# Editing a minibinder against a tick protein

The target is a putative cholesterol transport protein from Ixodes scapularis, and the starting design is a three-helix minibinder of 66 residues.

Target sequence: MRSLIVLSLLAALASSTYASKCVTYGVCALDADTDKELPCSAETDPVPMAKSDLTNACPALATSDGKEVPVCCDAKQLKTFVSSLKQINNLGVSKKSACYLNFQNLICQSVCSPQQSDFIAVNASKSAEKGKAHVVESVYAISKTFAEGVYNSCKDTRTIVLGIKLMKFMCGKYGSSKCSPERFPRVHRLYVQRGWPFALQDPLPDQRGSRDGQWQTAHAA

Starting design: SKRKEELEEIYEMVARIMPEEIFEKMEYYLEENGGKLTEEDIKDLKEDEKELARGLARVYNLIQKQ

Predicted complex (target, then binder):
Amino acid sequence: MRSLIVLSLLAALASSTYASKCVTYGVCALDADTDKELPCSAETDPVPMAKSDLTNACPALATSDGKEVPVCCDAKQLKTFVSSLKQINNLGVSKKSACYLNFQNLICQSVCSPQQSDFIAVNASKSAEKGKAHVVESVYAISKTFAEGVYNSCKDTRTIVLGIKLMKFMCGKYGSSKCSPERFPRVHRLYVQRGWPFALQDPLPDQRGSRDGQWQTAHAA
Amino acid sequence: SKRKEELEEIYEMVARIMPEEIFEKMEYYLEENGGKLTEEDIKDLKEDEKELARGLARVYNLIQKQ
């Protein structure tokens, strides 16, 4: 009797897996100041993408048994992300380094995760007169420990350009000296909020014990 | 070549993080002097700008060797 109740609860948990939505999908604008692509605001189901397209860019999402993975990024977004990873690698940052892996995971999950709505909320968007709404500001619900781990793994990384610090290239207007665990994600349009309730608002599920926390473990430097 | 293309991307990355007027001046010096950028050429820059100028010159010369 109790064993059947447990199986029913597991089935209910499995069905809730499909409740997650994409809050962004595709590219709707360019930031005039930075030339960075700005994603479209969305409320859509994750879209199947070939697992082979994800293996190098988003290995964390390429772990399912199937040949396709539901994701919240399109081919253009993935191409831009791959280009950014190539640029970091060309500066002399090893693909096996904690810095590379942490940056890869930070951006991969924010852009492509099929559970995007569980940890990202669009805080501000803007419509062009003739265009779709694009995201200007989003909240990225990540732990303080993960944000610190990502930053700390990269803060002392030096490039092949006479040992200039990587964060001079990666932390926008903050450079290396003014970069921080909160500012680094913000350069990538990801605003870290401590104790962020919810804008992940009611009736969103409790994120504290979710599987989303498992991916928020930074590689040690 | 592929190596040259990679170095040209790095050059562009360094250029993007420099103030535009400083980059244009440093690029002019590099082109006029065959990749030579002296400490006198950069003496009036802030220290972090000098670091970028030296980096730009390093990548410029790596490109020329391709």
């Amino acid at each position: 009797m109790r064993s059947l109740i447990v199986l029913s609860l597991l089935a209910a948990l499995a069905s809730s897996t499909y409740a997650s939505k994409c809050v962004t999908y595709g590219v709707c604008a360019l930031d005039a100041d930075t030339d960075k692509e700005l994603p479209c605001s969305a409320e859509t189901d994750p879209v199947p993408m070939a697992k082979s397209d994800l293996t190098n860019a988003c290995p964390a999402l390429a772990t399912s048994d199937g040949k396709e993975v539901p994701v919240c990024c399109d081919a253009k977004q993935l191409k831009t992300f791959v280009s950014s990873l190539k640029q970091i690698n060309n500066l002399g940052v090893s693909k096996k380094s904690a810095c590379y892996l942490n940056f890869q995971n930070l951006i991969c999950q924010s852009v492509c995760s099929p559970q995007q709505s569980d940890f990202i909320a669009v805080n501000a968007s803007k419509s062009a007169e003739k265009g779709k709404a694009h995201v200007v500001e989003s909240v990225y619900a990540i732990s303080k420990t993960f944000a610190e781990g990502v930053y700390n793994s990269c803060k002392d990384t030096r490039t092949i350009v006479l040992g200039i610090k990587l964060m001079k290239f990666m932390c926008g207007k903050y450079g290396s000296s003014k970069c921080s665990p909160e500012r680094f994600p913000r350069v990538h349009r990801l605003y870290v909020q401590r104790g962020w309730p919810f804008a992940l608002q009611d009736p969103l599920p409790d994120q504290r014990g979710s599987r989303d926390g498992q991916w928020q473990t930074a590689h040690a430097a | 070549s592929k190596r040259k293309e990679e170095l040209e991307e790095i050059y562009e990355m360094v250029a993007r993080i420099m103030p535009e007027e400083i980059f244009e001046k440093m690029e002019y010096y590099l082109e006029e002097n065959g990749g030579k950028l002296t400490e006198e050429d950069i003496k009036d820059l802030k220290e972090d700008e000098k670091e970028l100028a030296r980096g730009l010159a390093r990548v410029y010369n790596l490109i020329q060797k391709q």

On binder helix 1, Glu6, Glu9, Ile10 and Met13 face a target helix bearing Lys86, Gln87, Asn90 and Leu91, while Met13, Val14 and Ile17 gather around target Phe169. On helix 3, Glu51, Arg58 and Val59 meet a target loop at Ile164, Leu162 and Val161. Throughout, residues numbered above 66 are the target's and the rest are the binder's.

All structures are modeled and all outcomes are predictions from their scores, not measurements. Each variant is made from, and compared with, the incumbent: the best design so far.

## 1. Glu6Ile, Asp48Phe, Glu51Tyr

Glu6 rests against target Asn90, Asp48 grazes Lys168, and Glu51 touches Ile164 while forming a salt bridge with Lys168. Replacing them is predicted to impair binding severely. No reliable pose emerges, perhaps because Lys168 loses its neighboring negative charges.

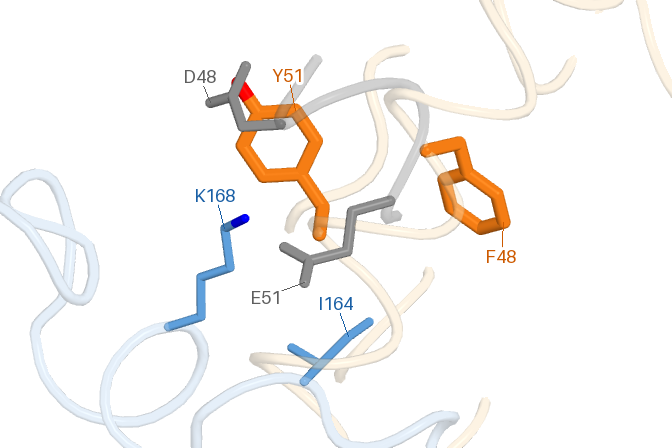
Glu51Tyr and Asp48Phe are overlaid on the incumbent's pose near target Ile164 and Lys168, with old side chains gray, new ones orange and target residues blue. Throughout, dashed lines are the polar contacts of just the one model drawn; some don't hold up in repeat predictions, and the text doesn't count them.

## 2. Ile10Pro, Leu52Lys

Ile10 lies against target Asn90 and Leu91, and Leu52 skims Ile164 and Lys168. The variant is far inferior by the score and cannot be placed confidently. Proline probably disrupts helix 1, and the new lysine may repel Lys168.

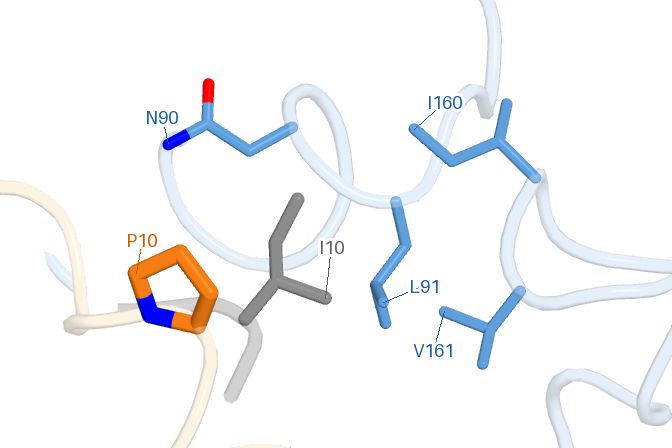
Ile10Pro is overlaid on the incumbent's pose beside target Asn90, Leu91, Ile160 and Val161.

## 3. Glu9Gln, Met13Leu, Asp48Gln

Glu9 forms a salt bridge with target Lys86 and a hydrogen bond with Asn90. Met13 nestles among Gln87, Leu91 and Phe169, and Asp48 brushes Lys168. This variant underperforms badly in silico, leaving its placement uncertain. Branched leucine may fit poorly where flexible methionine sits, though the lost charges could also matter.

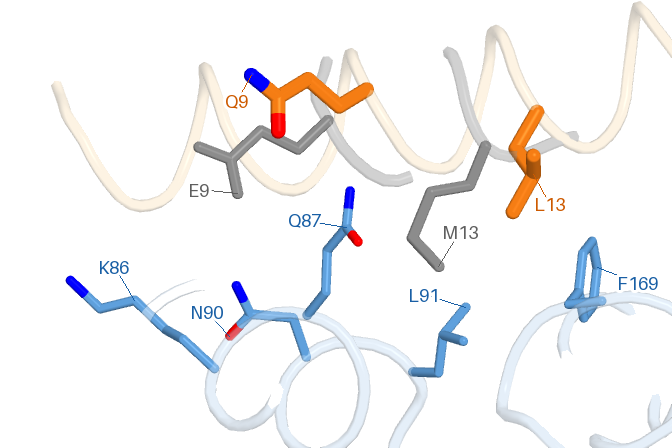
Met13Leu and Glu9Gln appear with target Lys86, Gln87, Asn90, Leu91 and Phe169.

## 4. Glu51Arg, Gly55Lys, Arg58Gly

Glu51 pairs with target Lys168, Gly55 lightly touches the target loop, and Arg58 leans on Leu162. Predicted binding falls sharply, and no dependable pose remains. Plausibly, arginine repels Lys168, lysine crowds the loop, and glycine gives up the Leu162 contact.

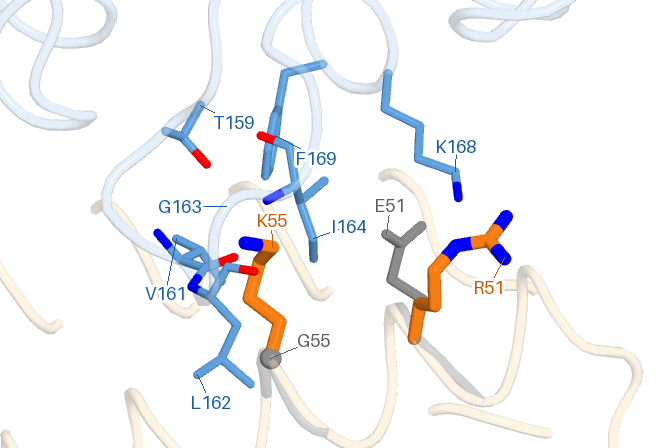
Gly55Lys and Glu51Arg are overlaid on the incumbent's pose near target Val161, Leu162, Ile164 and Lys168.

## 5. Tyr28Phe, Ala57Lys

Neither Tyr28 on helix 2 nor Ala57 on helix 3 consistently touches the target. The variant scores about level with the incumbent and is not kept. The new residues also stay clear of the target, and Val14 loses its contact with Val161 at no evident cost.

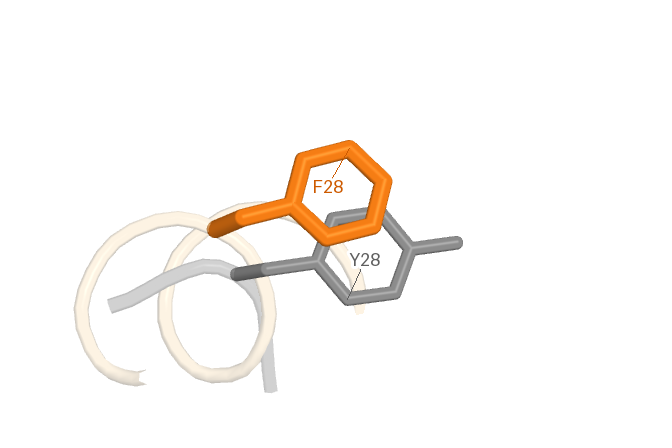
Tyr28Phe is shown with no target residue near enough to draw.

## 6. Glu6Asp, Asp48Asn, Glu51Trp

Glu6 meets target Asn90, Asp48 just reaches Lys168, and Glu51 engages Ile164 and Lys168. By the score, the result is much inferior, with no trustworthy pose. Trading a salt bridge for a bulky ring is one possible cause.

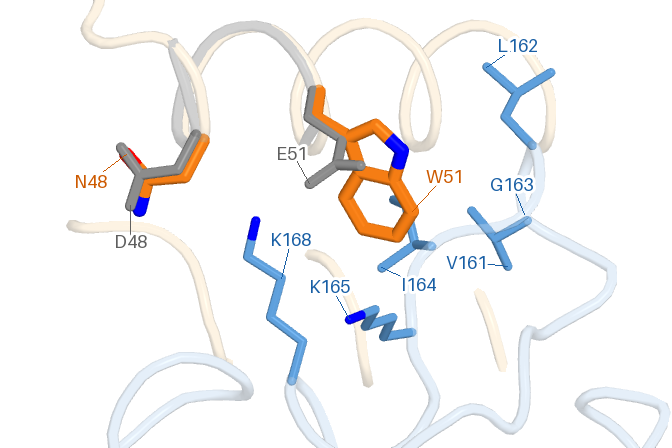
Glu51Trp and Asp48Asn are overlaid on the incumbent's pose near target Ile164, Lys165 and Lys168.

## 7. Met13Trp, Glu51Trp

Met13 contacts target Gln87, Leu91 and Phe169, while Glu51 contacts Ile164 and Lys168. The two tryptophans are predicted to impair binding greatly. The binder finds no convincing position, suggesting that at least one site cannot accept so large a replacement.

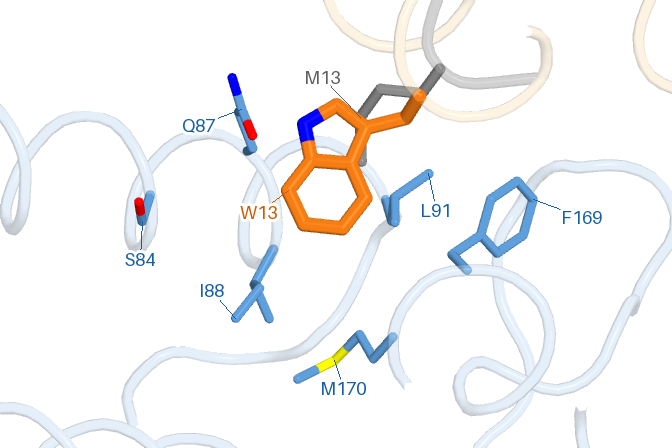
Met13Trp appears among target Gln87, Ile88, Leu91, Phe169 and Met170.

## 8. Glu9Met, Arg16Lys

Glu9 makes polar bonds to target Lys86 and Asn90, whereas Arg16 has no stable partner. Predicted binding is essentially unchanged, and the incumbent stays. Met9 rests on Gln87 instead, so the polar bonds seem either dispensable or offset by this packing.

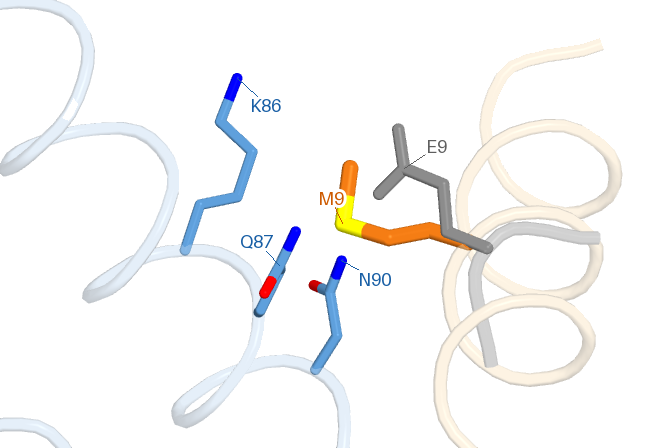
Glu9Met is shown with target Lys86, Gln87 and Asn90.

## 9. Ile10Phe, Arg54Phe

Ile10 sits against target Asn90 and Leu91, and Arg54 on helix 3 grazes Leu162. In silico, the variant underperforms by a wide margin and lacks a reliable pose. A ring may be too bulky at position 10, although Arg54Phe could contribute.

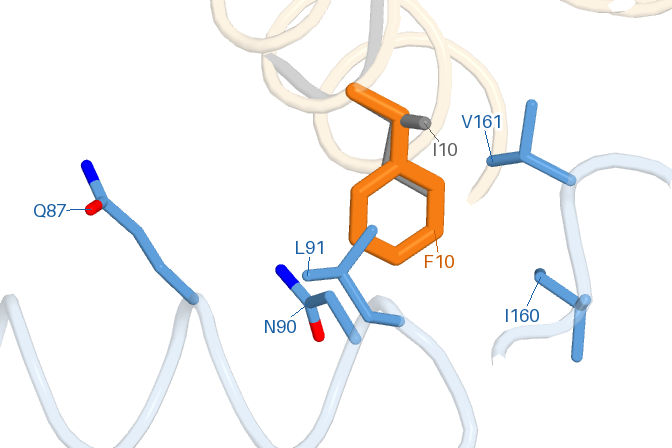
Ile10Phe is overlaid on the incumbent's pose near target Asn90, Leu91, Ile160 and Val161.

## 10. Ile17Leu, Lys43Ala, Arg54Glu

Ile17 presses against target Lys168 and Phe169, Lys43 lies in a binder loop without lasting target contact, and Arg54 skims Leu162. The variant is inferior by the score. Leu17 and Glu54 keep the same partners and Ala43 gains none, so the contacts leave the decline unexplained.

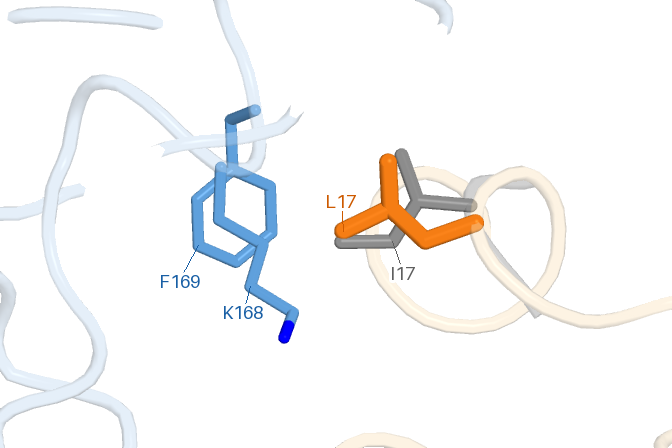
Ile17Leu appears beside target Lys168 and Phe169.

## 11. Ile10Val, Tyr28Phe, Arg54Glu

Ile10 contacts target Asn90 and Leu91, Tyr28 is off the interface, and Arg54 brushes Leu162. Together the edits are predicted to improve binding, and all three pass into the new incumbent.

Each position keeps its former contacts, leaving the cause unclear. Valine, still branched but one carbon smaller, may seat helix 1 more comfortably, but no variant isolates it. In this incumbent, Leu52 rests on Lys168 and Arg16 hydrogen-bonds to Gln87.

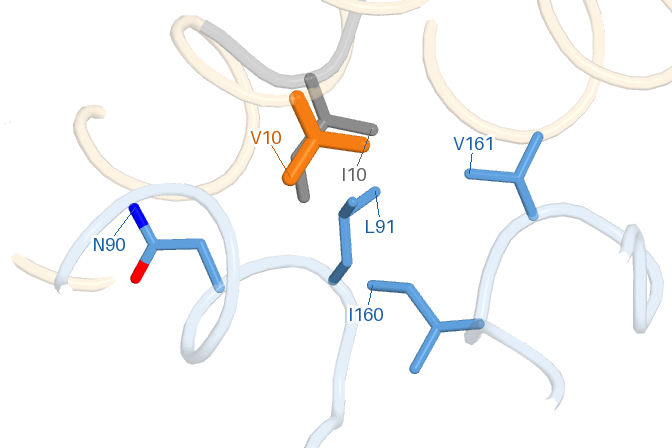
Ile10Val is shown with target Asn90, Leu91, Ile160 and Val161.

## 12. Lys25Arg, Asp44Glu, Leu52Phe

Lys25 on helix 2 and Asp44 in a loop lack steady target contacts, while Leu52 lies against Lys168. The variant underperforms heavily in silico. Phe52 reaches Ile164, Lys168 and Phe169, but Ile17 loses touch with Lys168. The ring may win its contacts by disturbing existing packing.

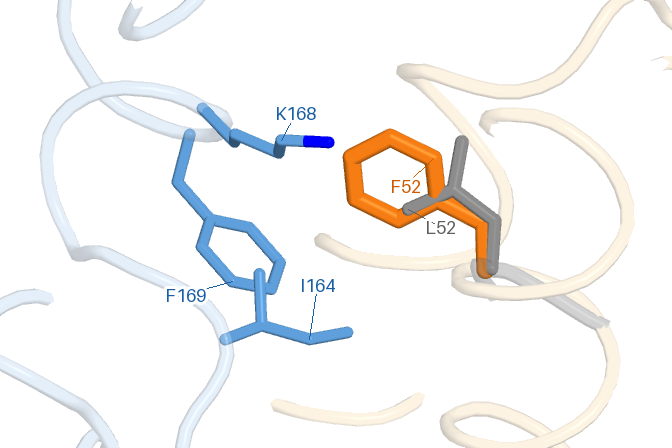
Leu52Phe appears with target Ile164, Lys168 and Phe169.

## 13. Arg3Thr, Val14Ser, Leu52Phe

Arg3 grazes target Ile160, Val14 fits against Val161 and Phe169, and Leu52 meets Lys168. Binding is predicted to suffer greatly, and the pose becomes uncertain. Polar serine probably suits this hydrophobic patch poorly, and Phe52 is again a suspect.

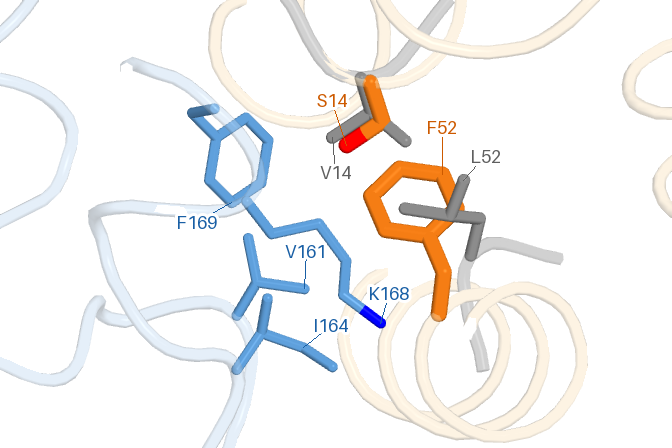
Leu52Phe and Val14Ser are shown with target Val161, Ile164, Lys168 and Phe169.

## 14. Leu7Val, Met13Gln, Arg16Ser

Along helix 1, Leu7 skims target Ile160, Met13 touches Gln87 and Leu91, and Arg16 hydrogen-bonds to Gln87. The score puts this variant far below the incumbent, without a dependable pose. Glutamine may weaken the nonpolar packing, and serine is probably too short to reach Gln87.

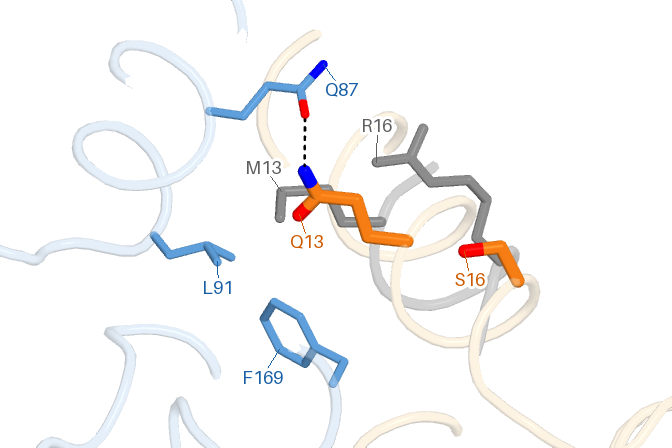
Met13Gln and Arg16Ser appear with target Gln87, Leu91 and Phe169.

## 15. Glu6Asp, Gly55Ala

Glu6 rests on target Asn90, and Gly55 lightly touches Val161 and Leu162. The pair is predicted to impair binding severely. Asp6 keeps Asn90 and adds a salt bridge to Lys86, while Ala55 additionally brushes Ile164. Its methyl group may nudge the loop away. Val14 does lose Val161, but that also happens in variant 5 without penalty, so it cannot be the whole explanation.

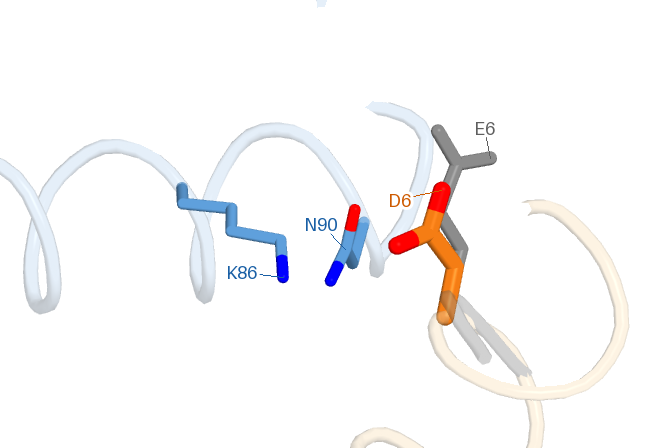
Glu6Asp is shown beside target Lys86 and Asn90.

## 16. Phe23Ala, Arg58His

Phe23 on helix 2 has no regular target contact, and Arg58 leans on Leu162. This variant outperforms the incumbent in silico, and both edits are kept. His58 retains Leu162, adds Val161 and hydrogen-bonds to the backbone of Ile160. Its compact polar ring likely suits the loop, although Phe23Ala may share the credit.

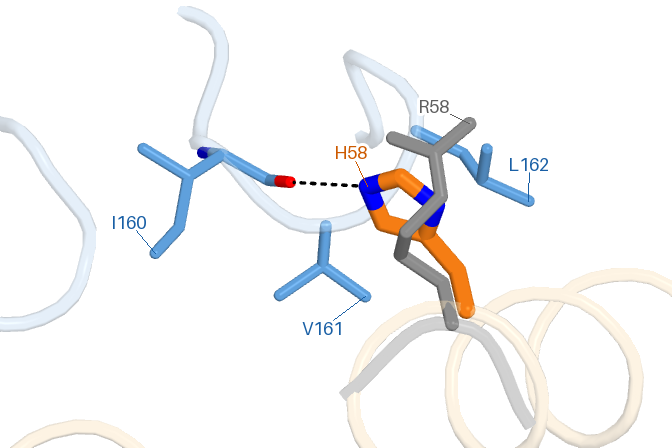
Arg58His appears with target Ile160, Val161 and Leu162.

## What this target wants from a binder

The best design is variant 16, which carries Ile10Val, Phe23Ala, Tyr28Phe, Arg54Glu and Arg58His. It is far superior to the start by the score, and its interface is confidently modeled.

Final design: SKRKEELEEVYEMVARIMPEEIAEKMEFYLEENGGKLTEEDIKDLKEDEKELAEGLAHVYNLIQKQ

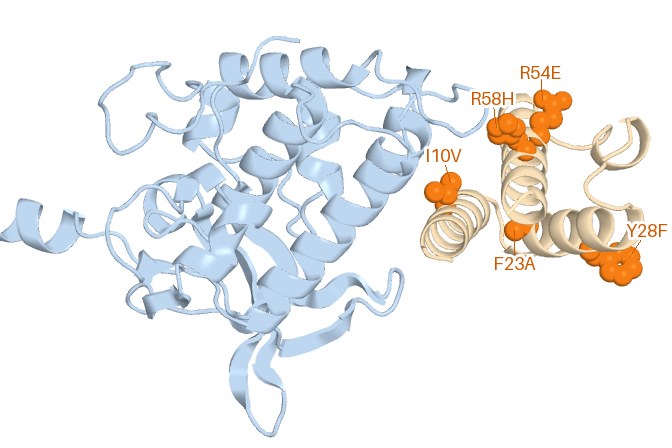
The final complex shows the target in pale blue and the binder in pale orange, with side chains that differ from the start as orange spheres.

Because the edits always come in groups, preferences at single positions are inferences. On helix 1, the predictions favor moderately sized nonpolar side chains: Val10 and Met13 against target Leu91, and Val14 and Ile17 against Phe169. Glu6 and Glu9 flank this face at Asn90, with position 9 apparently tolerating methionine.

On helix 3, they favor acidic Glu51 and aliphatic Leu52 beside target Lys168, tiny Gly55 beside the loop, nonpolar Val59 against Val161, and a histidine at 58 that both packs and hydrogen-bonds.

They disfavor aromatic bulk at 10, 13, 51 and 52, proline at 10, polar replacements at 13 and 14, positive charge at 51 or 52, and anything larger than glycine at 55. Even conservative edits such as Glu6Asp, Met13Leu and Ile17Leu appear only in variants predicted to bind less well.